Client: The target is a heavy-metal-associated domain-containing protein from Planctomycetales: MNQPVRLLVSAMLLTGWLVSTANAASPVKNASAIVVKDMHCATCAQKIAAKLYAVPAVLEVRADVKSNTAYIVPQSNKQVSPRALWEAVEAAGFEPVALNGPSGSFKSKPTK

The starting antibody Fv has heavy (HC) and light (LC) chains, each numbered sequentially: VH: QVQLVQSGAEVKKPGASVKVSCKGSGYTFDDYRMHWVRQAPGQRLEWIGEITPDYGTTKYNQKFKGRVTLTVDISASTAYMELSSLRSEDTAVYYCARTDRRTGTPGDIWGQGTLVTVSS VL: DVVMTQSPLSLPVTPGEPASISCRSSQSLEEGKFVSWYNWYLQKPGQSPQLLIYGISLRASGVPDRFSGSGSGTDFTLKISRVEAEDVGVYYCMQKSYDSTTFGQGTKVEIK

The predicted pose of the binder on its target:
């Protein structure tokens, strides 16, 4: 092994860190999740997502029909209104059940 | 007047690199993802990748296996696509396309295209 | 990798007649974790592609109502109820999943 290798076992952190973080996708901070009653099909999810995309500061919407959940990725350093997300789902003709995000957890329509 | 204006046509030799620019105007540049798509003469549209300017994260078509790099300069409202180790098969028109906010897919706003010709 | 297969690849038409283009995906709409998006694009001669249909069946802004999209599972269709001379060009279907975007081969529509 290299010169003073036993003292550099901690330095193997250098090789680990240098080698393989490029493709590790971090979850986007401040993402919100909204659970939607009866979002069972792709066309339902697409209608809901289109309304969610119209909410200020929304960058990306990812809809999972198996869990009835839409995930909302915000624009960097911007806040997404939980009330606006809730109302967007209602405007799509669907019923929000729960919303979890950086502003808290909600089981009914947020005030903000 | 939302528009994307791309850099001019390029002629390259095999093995060289090319860097195509795409300048956005009339909108807030870092609010939208940017897609890159190419079209070889007489061929289908082929997705190259996308970049999220705000986070700098990229997704690439694996066909290009480390030959493509997407970057942005937010202060200049400009996206860049660099393709290295060019081959004759890389001769194509290269497009940038802004995301559609409703879907996150390539939207209504496309650049005019940049012809890259790779020849000996 | 997702493969999008269009049929037909060449479609000569008579103005005023209907036209139909099929697209089949190797991966179903809901097979991945998140719902995929299905779009149709038209590339008129000498132009950049333009969005016609997003989310299977929704017309983009300014697209005439003679264009309609439908589909489910792996099979998607673009219909033109009455072809006009300005509709010539190459039509592409497209699927976007979470991590990739794939276009079909294109269908060249031209006047007989």
């Amino acid at each position: 092994m290299n010169q003073p290798v036993r003292l550099l076992v901690s330095a193997m952190l250098l090789t680990g860190w240098l080698v393989s973080t490029a493709n590790a996708a971090s979850p986007v901070k401040n993402a919100s999740a909204i659970v939607v009653k009866d979002m069972h099909c792709a066309t339902c999810a697409q209608k809901i997502a289109a309304k969610l995309y119209a909410v200020p500061a929304v960058l990306e919407v990812r809809a999972d029909v198996k869990s009835n959940t839409a995930y909302i990725v915000p624009q960097s350093n911007k806040q997404v209104s939980p009330r606006a997300l809730w109302e967007a789902v209602e405007a799509a003709g669907f019923e929000p059940v729960a919303l979890n995000g950086p502003s808290g957890s909600f089981k009914s329509k947020p005030t903000k | 007047q939302v528009q994307l204006v791309q850099s001019g046509a390029e002629v390259k030799k095999p093995g060289a690199s090319v860097k195509v620019s795409c300048k956005g105007s009339g909108y807030t540049f870092d609010d939208y993802r940017m897609h890159w798509v190419r079209q070889a003469p007489g061929q289908r549209l082929e997705w190259i990748g996308e970049i999220t300017p705000d986070y700098g994260t990229t997704k690439y078509n694996q066909k290009f296996k480390g030959r493509v790099t997407l970057t942005v300069d937010i202060s200049a409202s400009t996206a860049y696509m660099e393709l290295s180790s060019l081959r004759s098969e890389d001769t194509a028109v290269y497009y940038c396309a802004r995301t559609d906010r409703r879907t996150g897919t390539p939207g209504d706003i496309w650049g005019q295209g940049t012809l890259v010709t790779v020849s000996s | 990798d997702v493969v999008m297969t269009q049929s037909p690849l060449s479609l000569p038409v008579t103005p005023g007649e209907p036209a139909s283009i099929s697209c089949r995906s190797s991966q179903s709409l809901e097979e991945g974790k998140f719902v995929s998006w299905y779009n149709w694009y038209l590339q008129k001669p000498g132009q950049s592609p333009q969005l016609l249909i997003y989310g299977i069946s929704l017309r983009a802004s300014g697209v005439p109502d003679r264009f309609s999209g439908s589909g489910s599972g792996t099979d998607f269709t673009l219909k033109i109820s009455r072809v006009e001379a300005e509709d010539v060009g190459v039509y592409y279907c497209m699927q976007k999943s979470y991590d990739s975007t794939t276009f079909g081969q294109g269908t060249k529509v031209e006047i007989k």

Consultant: The structures and binding effects, however plausible, are computed rather than measured.

Client: What does HC R102M/LC V35F do?

Consultant: The modelled interaction gets far weaker. LC Val35 originally nestles against target Ala42, Ala45 and Ala63, hydrogen-bonding backbone to backbone with Ala63, while HC Arg102 only grazes the target. Phenylalanine may be too bulky, but the mutant cannot be placed reliably, and neither substitution is isolated.

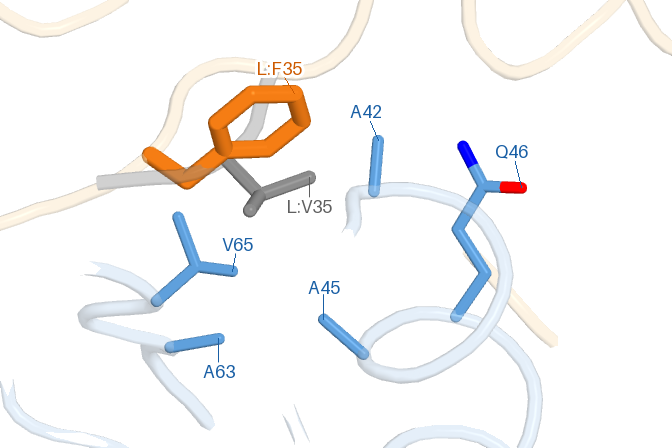
LC V35F, with the old side chain gray, the new orange, and target residues including Ala42, Ala45 and Ala63 blue. Throughout, dashed lines are the polar contacts of just the one model drawn; the discussion ignores those that don't recur across predictions.

Client: And HC R102Y/LC L29D?

Consultant: Predicted strength is about the same. HC Tyr102 rests against target Ala54, whereas LC Asp29 gives up most of leucine's contact with target Ala42, and LC Glu30 lets go of target Ala42 and Val65. Gains and losses may cancel.

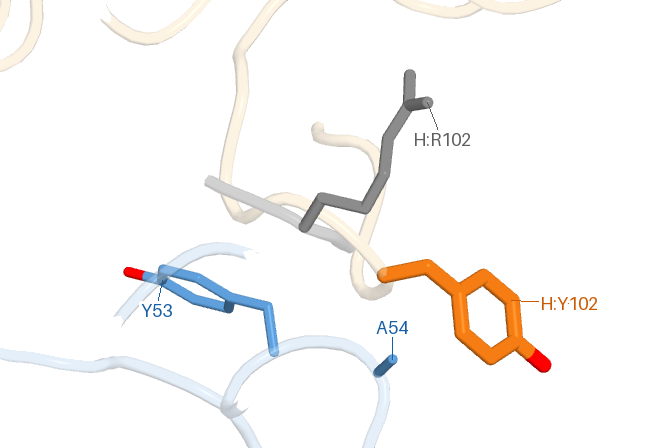
HC R102Y beside target Tyr53 and Ala54.

Client: What about HC T103I/LC V35W?

Consultant: The modelled interaction weakens. HC Thr103 originally just brushes target Tyr53, and there is no trustworthy pose to show the new contacts. Both mutants with an aromatic at LC 35 lose ground, suggesting limited room among the target's alanines, though each carries another substitution.

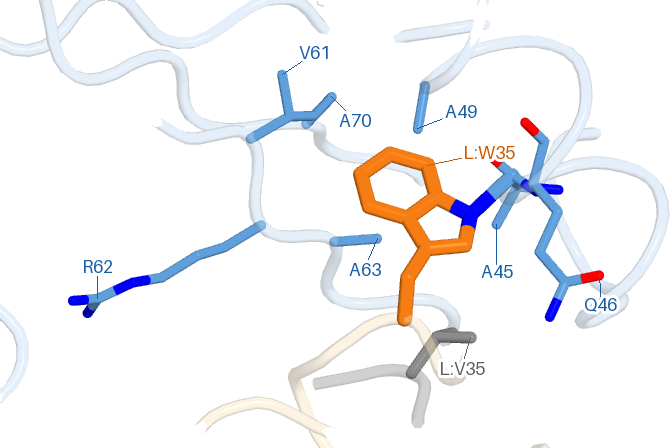
LC V35W with target Ala45, Gln46 and Ala63.

Client: How does LC E30L fare?

Consultant: It leaves the modelled interaction essentially unchanged. Leucine keeps glutamate's contacts with target Ala42 and Val65 but cannot hydrogen-bond to the Ala42 backbone. A better match to these nonpolar neighbours may compensate.

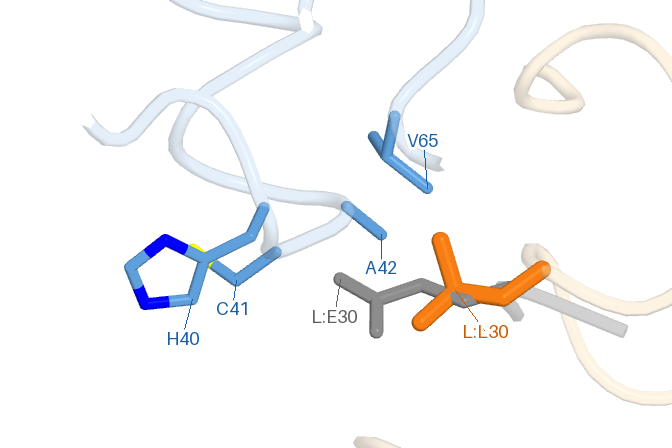
LC E30L near target Ala42 and Val65.

Client: And HC T103S?

Consultant: The modelled interaction gets stronger, and this mutant replaces the start as the incumbent. Serine lacks threonine's methyl group but skims target Tyr53 just as lightly. Elsewhere, LC Val35 and Ile56 gain contact with target Gln46, so the benefit may be indirect.

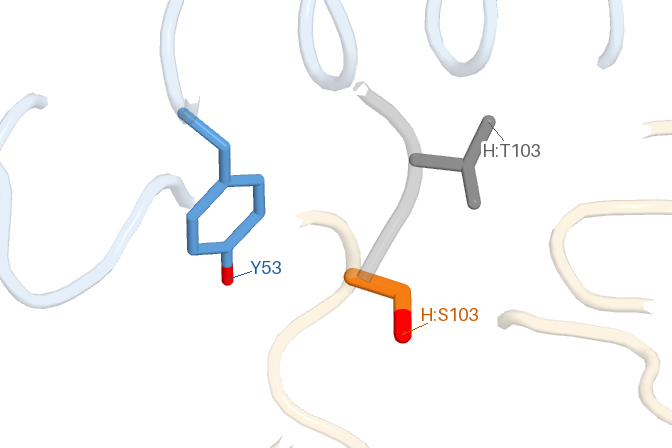
HC T103S beside target Tyr53.

Client: What happens with HC D54R?

Consultant: It weakens the modelled interaction. Arginine still touches target Ser76 but loses aspartate's hydrogen bond to that residue's backbone. Neighbouring HC Tyr55 also loses its contact with target Leu59 and its hydrogen bond to target Pro74, so the long, positive side chain may unsettle this loop.

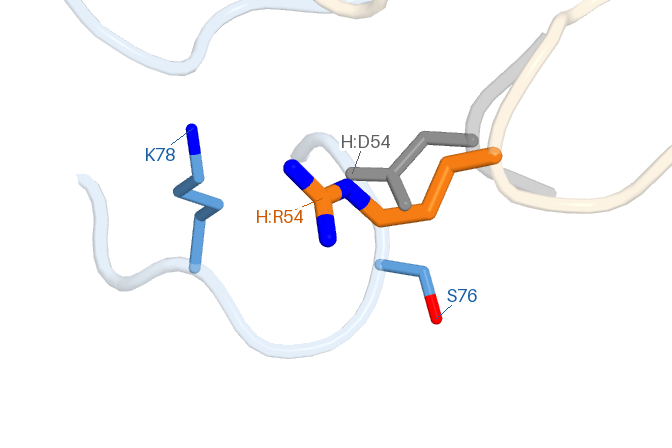
HC D54R with target Ser76 and Lys78.

Client: And HC R33K/D54G?

Consultant: A stronger modelled interaction makes this the incumbent. HC Lys33 preserves arginine's salt bridge to target Glu60, while its close packing shifts from Glu60 to target Leu59. HC Gly54 hydrogen-bonds to target Ser76 through its own backbone, needing no side chain. Either substitution, or both, could supply the gain.

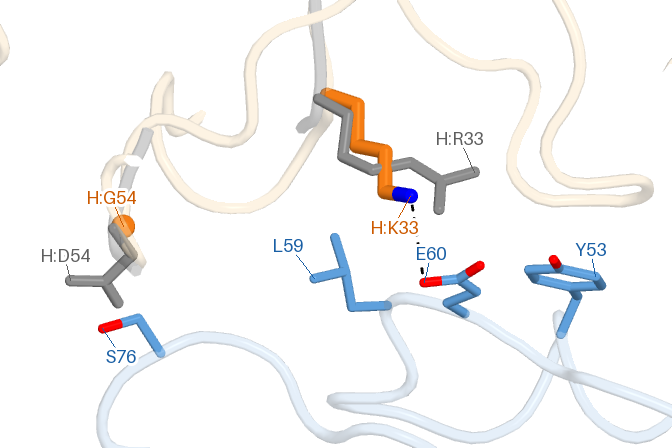
HC R33K/D54G with target Leu59, Glu60 and Ser76.

Client: What does HC Y55T do?

Consultant: The modelled interaction gets weaker. Tyrosine lies across target Leu59, Val73 and Ser76 and hydrogen-bonds to the backbone of target Pro74. Threonine scarcely reaches Ser76. It has a hydroxyl too, but apparently lacks the ring's reach and broad surface.

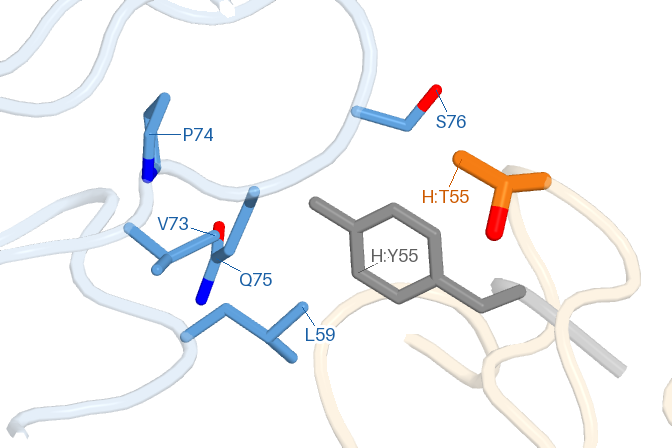
HC Y55T among target Leu59, Val73, Pro74 and Ser76.

Client: How about HC G54D/R101D?

Consultant: Here the modelled interaction is far weaker. HC Asp54 recovers its earlier contacts with target Ser76. HC Asp101 loses arginine's hydrogen bond to the backbone of target Val58 and only grazes target Tyr53 and Ala54. A carboxylate cannot donate that bond, but undoing the glycine may also cost something.

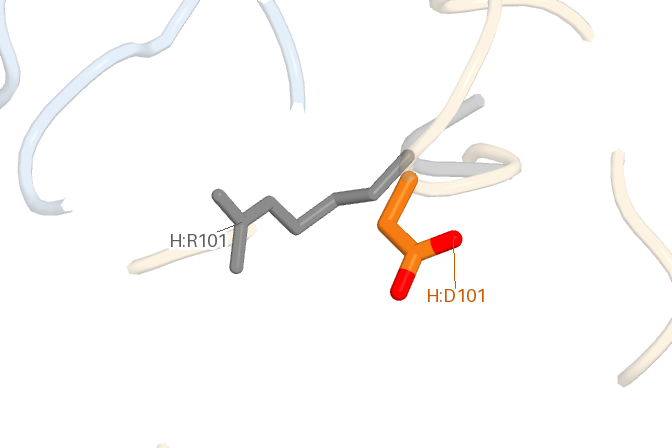
HC R101D, with no target residue close enough to draw.

Client: And LC W37F?

Consultant: The modelled interaction holds steady, so the incumbent keeps tryptophan. Both rings sit against target Gln46 and Ala49, suggesting that the smaller aromatic covers the useful part of this helix.

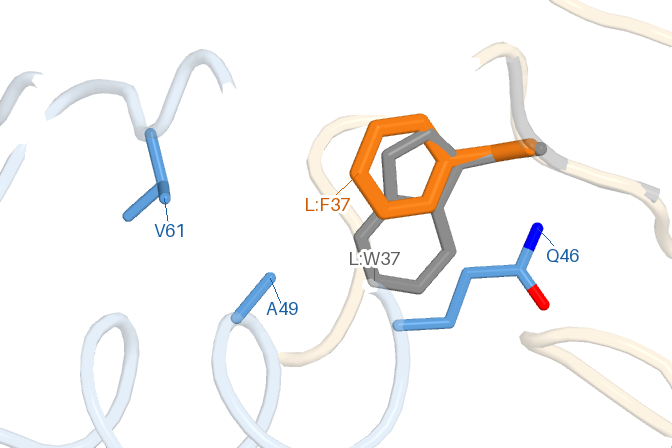
LC W37F near target Gln46 and Ala49.

Client: What comes of HC R101W/S103W?

Consultant: A weaker modelled interaction. HC Trp101 forfeits the hydrogen bond to target Val58 and merely brushes target Tyr53 and Ala54. HC Trp103, like serine, makes only glancing contact, here with target Ala50 and Tyr53. Neither large ring seems to find a snug place.

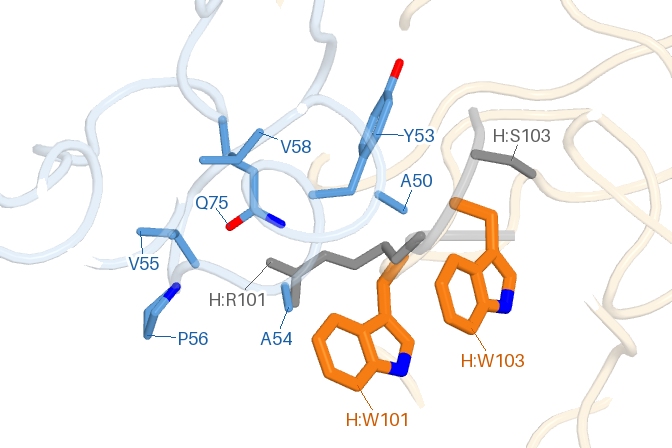
HC R101W/S103W with target Ala50, Tyr53, Ala54 and Val58.

Client: And HC R102Q?

Consultant: There is no appreciable change in predicted strength. Arginine skims target Ala49, Ala50 and Tyr53, and glutamine skims the latter two. Positive charge appears dispensable at this peripheral position, though the incumbent retains it.

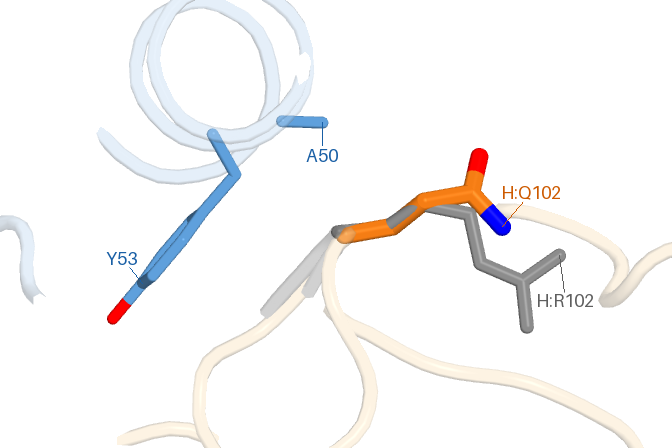
HC R102Q beside target Ala50 and Tyr53.

Client: What about HC S103G/LC I56R?

Consultant: The modelled interaction stays level, and neither substitution is kept. HC Gly103 remains at the fringe of target Tyr53. LC Arg56 trades isoleucine's contact with target Gln46 for a hydrogen bond to target Thr43. Meanwhile LC Leu29 leaves target Ala42, and LC Glu30 loses its hydrogen bond there and its contact with target Val65, perhaps offsetting the new bond.

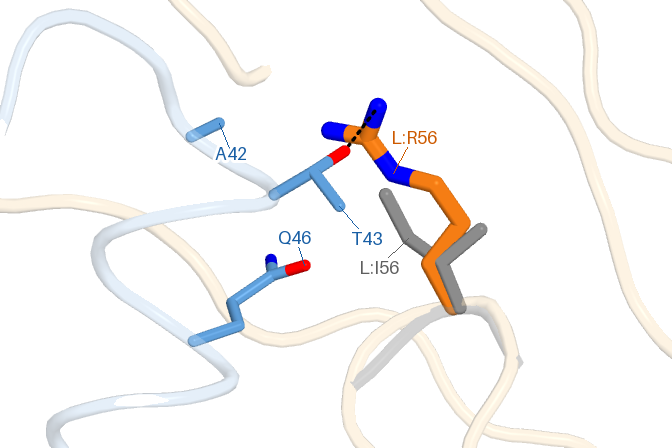
LC I56R with target Ala42, Thr43 and Gln46.

Client: How does LC E30F compare?

Consultant: It makes the modelled interaction weaker. Phenylalanine touches target Cys41 and Ala42 but loses both the Ala42 hydrogen bond and the contact with target Val65. Since leucine sheds that bond without penalty, the ring's shape or the missing Val65 contact is the likelier cause.

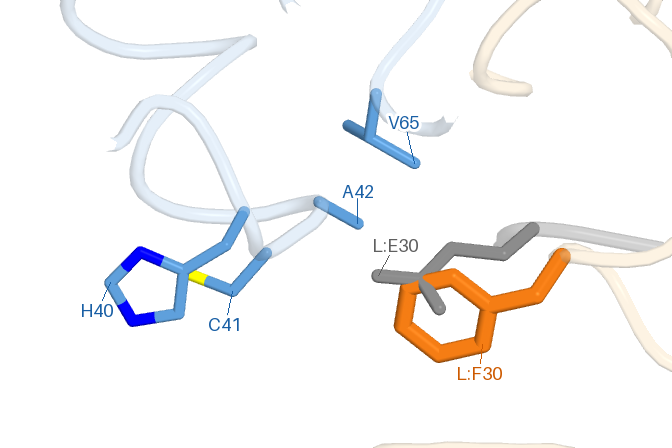
LC E30F near target Cys41, Ala42 and Val65.

Client: And HC D108G/LC E30L?

Consultant: The modelled interaction strengthens, giving a new incumbent. LC Leu30 again lies against target Ala42 and Val65 without glutamate's hydrogen bond. HC 108 has no lasting target contact before or after, and HC Arg101 loses its bond to target Val58, so the contacts do not explain the gain. LC E30L alone is neutral in the starting design, which hints at an indirect role for glycine, but the backgrounds differ.

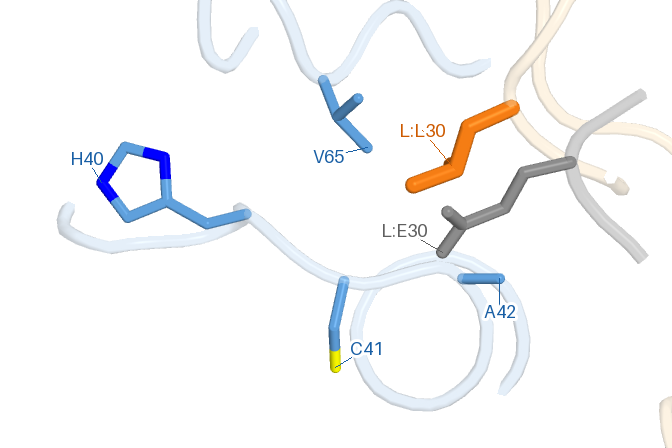
LC E30L with target His40, Cys41, Ala42 and Val65.

Client: Which design is best overall?

Consultant: The incumbent, carrying HC R33K/D54G/T103S/D108G and LC E30L. Its interface is confidently predicted, and its modelled interaction is far stronger than the start's. Its sequence is: VH: QVQLVQSGAEVKKPGASVKVSCKGSGYTFDDYKMHWVRQAPGQRLEWIGEITPGYGTTKYNQKFKGRVTLTVDISASTAYMELSSLRSEDTAVYYCARTDRRSGTPGGIWGQGTLVTVSS VL: DVVMTQSPLSLPVTPGEPASISCRSSQSLLEGKFVSWYNWYLQKPGQSPQLLIYGISLRASGVPDRFSGSGSGTDFTLKISRVEAEDVGVYYCMQKSYDSTTFGQGTKVEIK

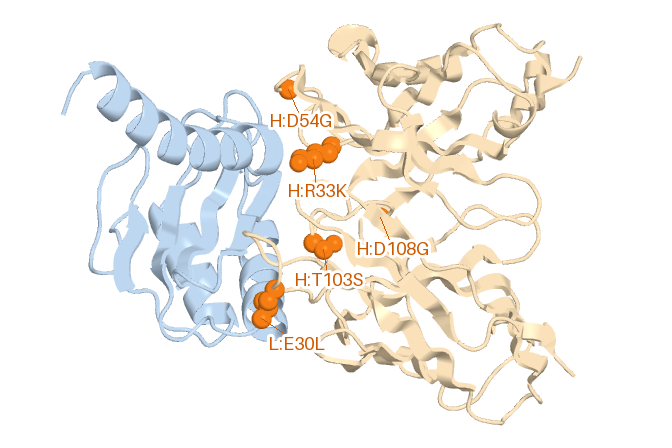
The final complex, with the target pale blue, the binder pale orange and side chains differing from the start as orange spheres.

Client: What does this target want from a binder?

Consultant: On LC, the predictions favor moderately sized nonpolar side chains around target Ala42: Leu29, Val35 and, at 30, leucine, although glutamate also serves. LC 37 accepts either tryptophan or phenylalanine against target Gln46 and Ala49. LC Phe34 covers target Arg62 to Asp64 and Tyr71, and LC Lys33 pairs with target Asp64, though neither is varied here.

On HC, they favor a positive residue at 33 facing target Glu60, glycine at 54 (alongside Lys33) hydrogen-bonding to target Ser76, tyrosine at 55 and a small residue at 103. HC Asp31, also unvaried, pairs with target Lys78, while HC 102 tolerates change.

They argue against phenylalanine at LC 30, arginine at HC 54 and threonine at HC 55. Less certainly, because the evidence comes from paired substitutions, they also disfavor aromatics at LC 35, aspartate or tryptophan at HC 101, and bulk at HC 103.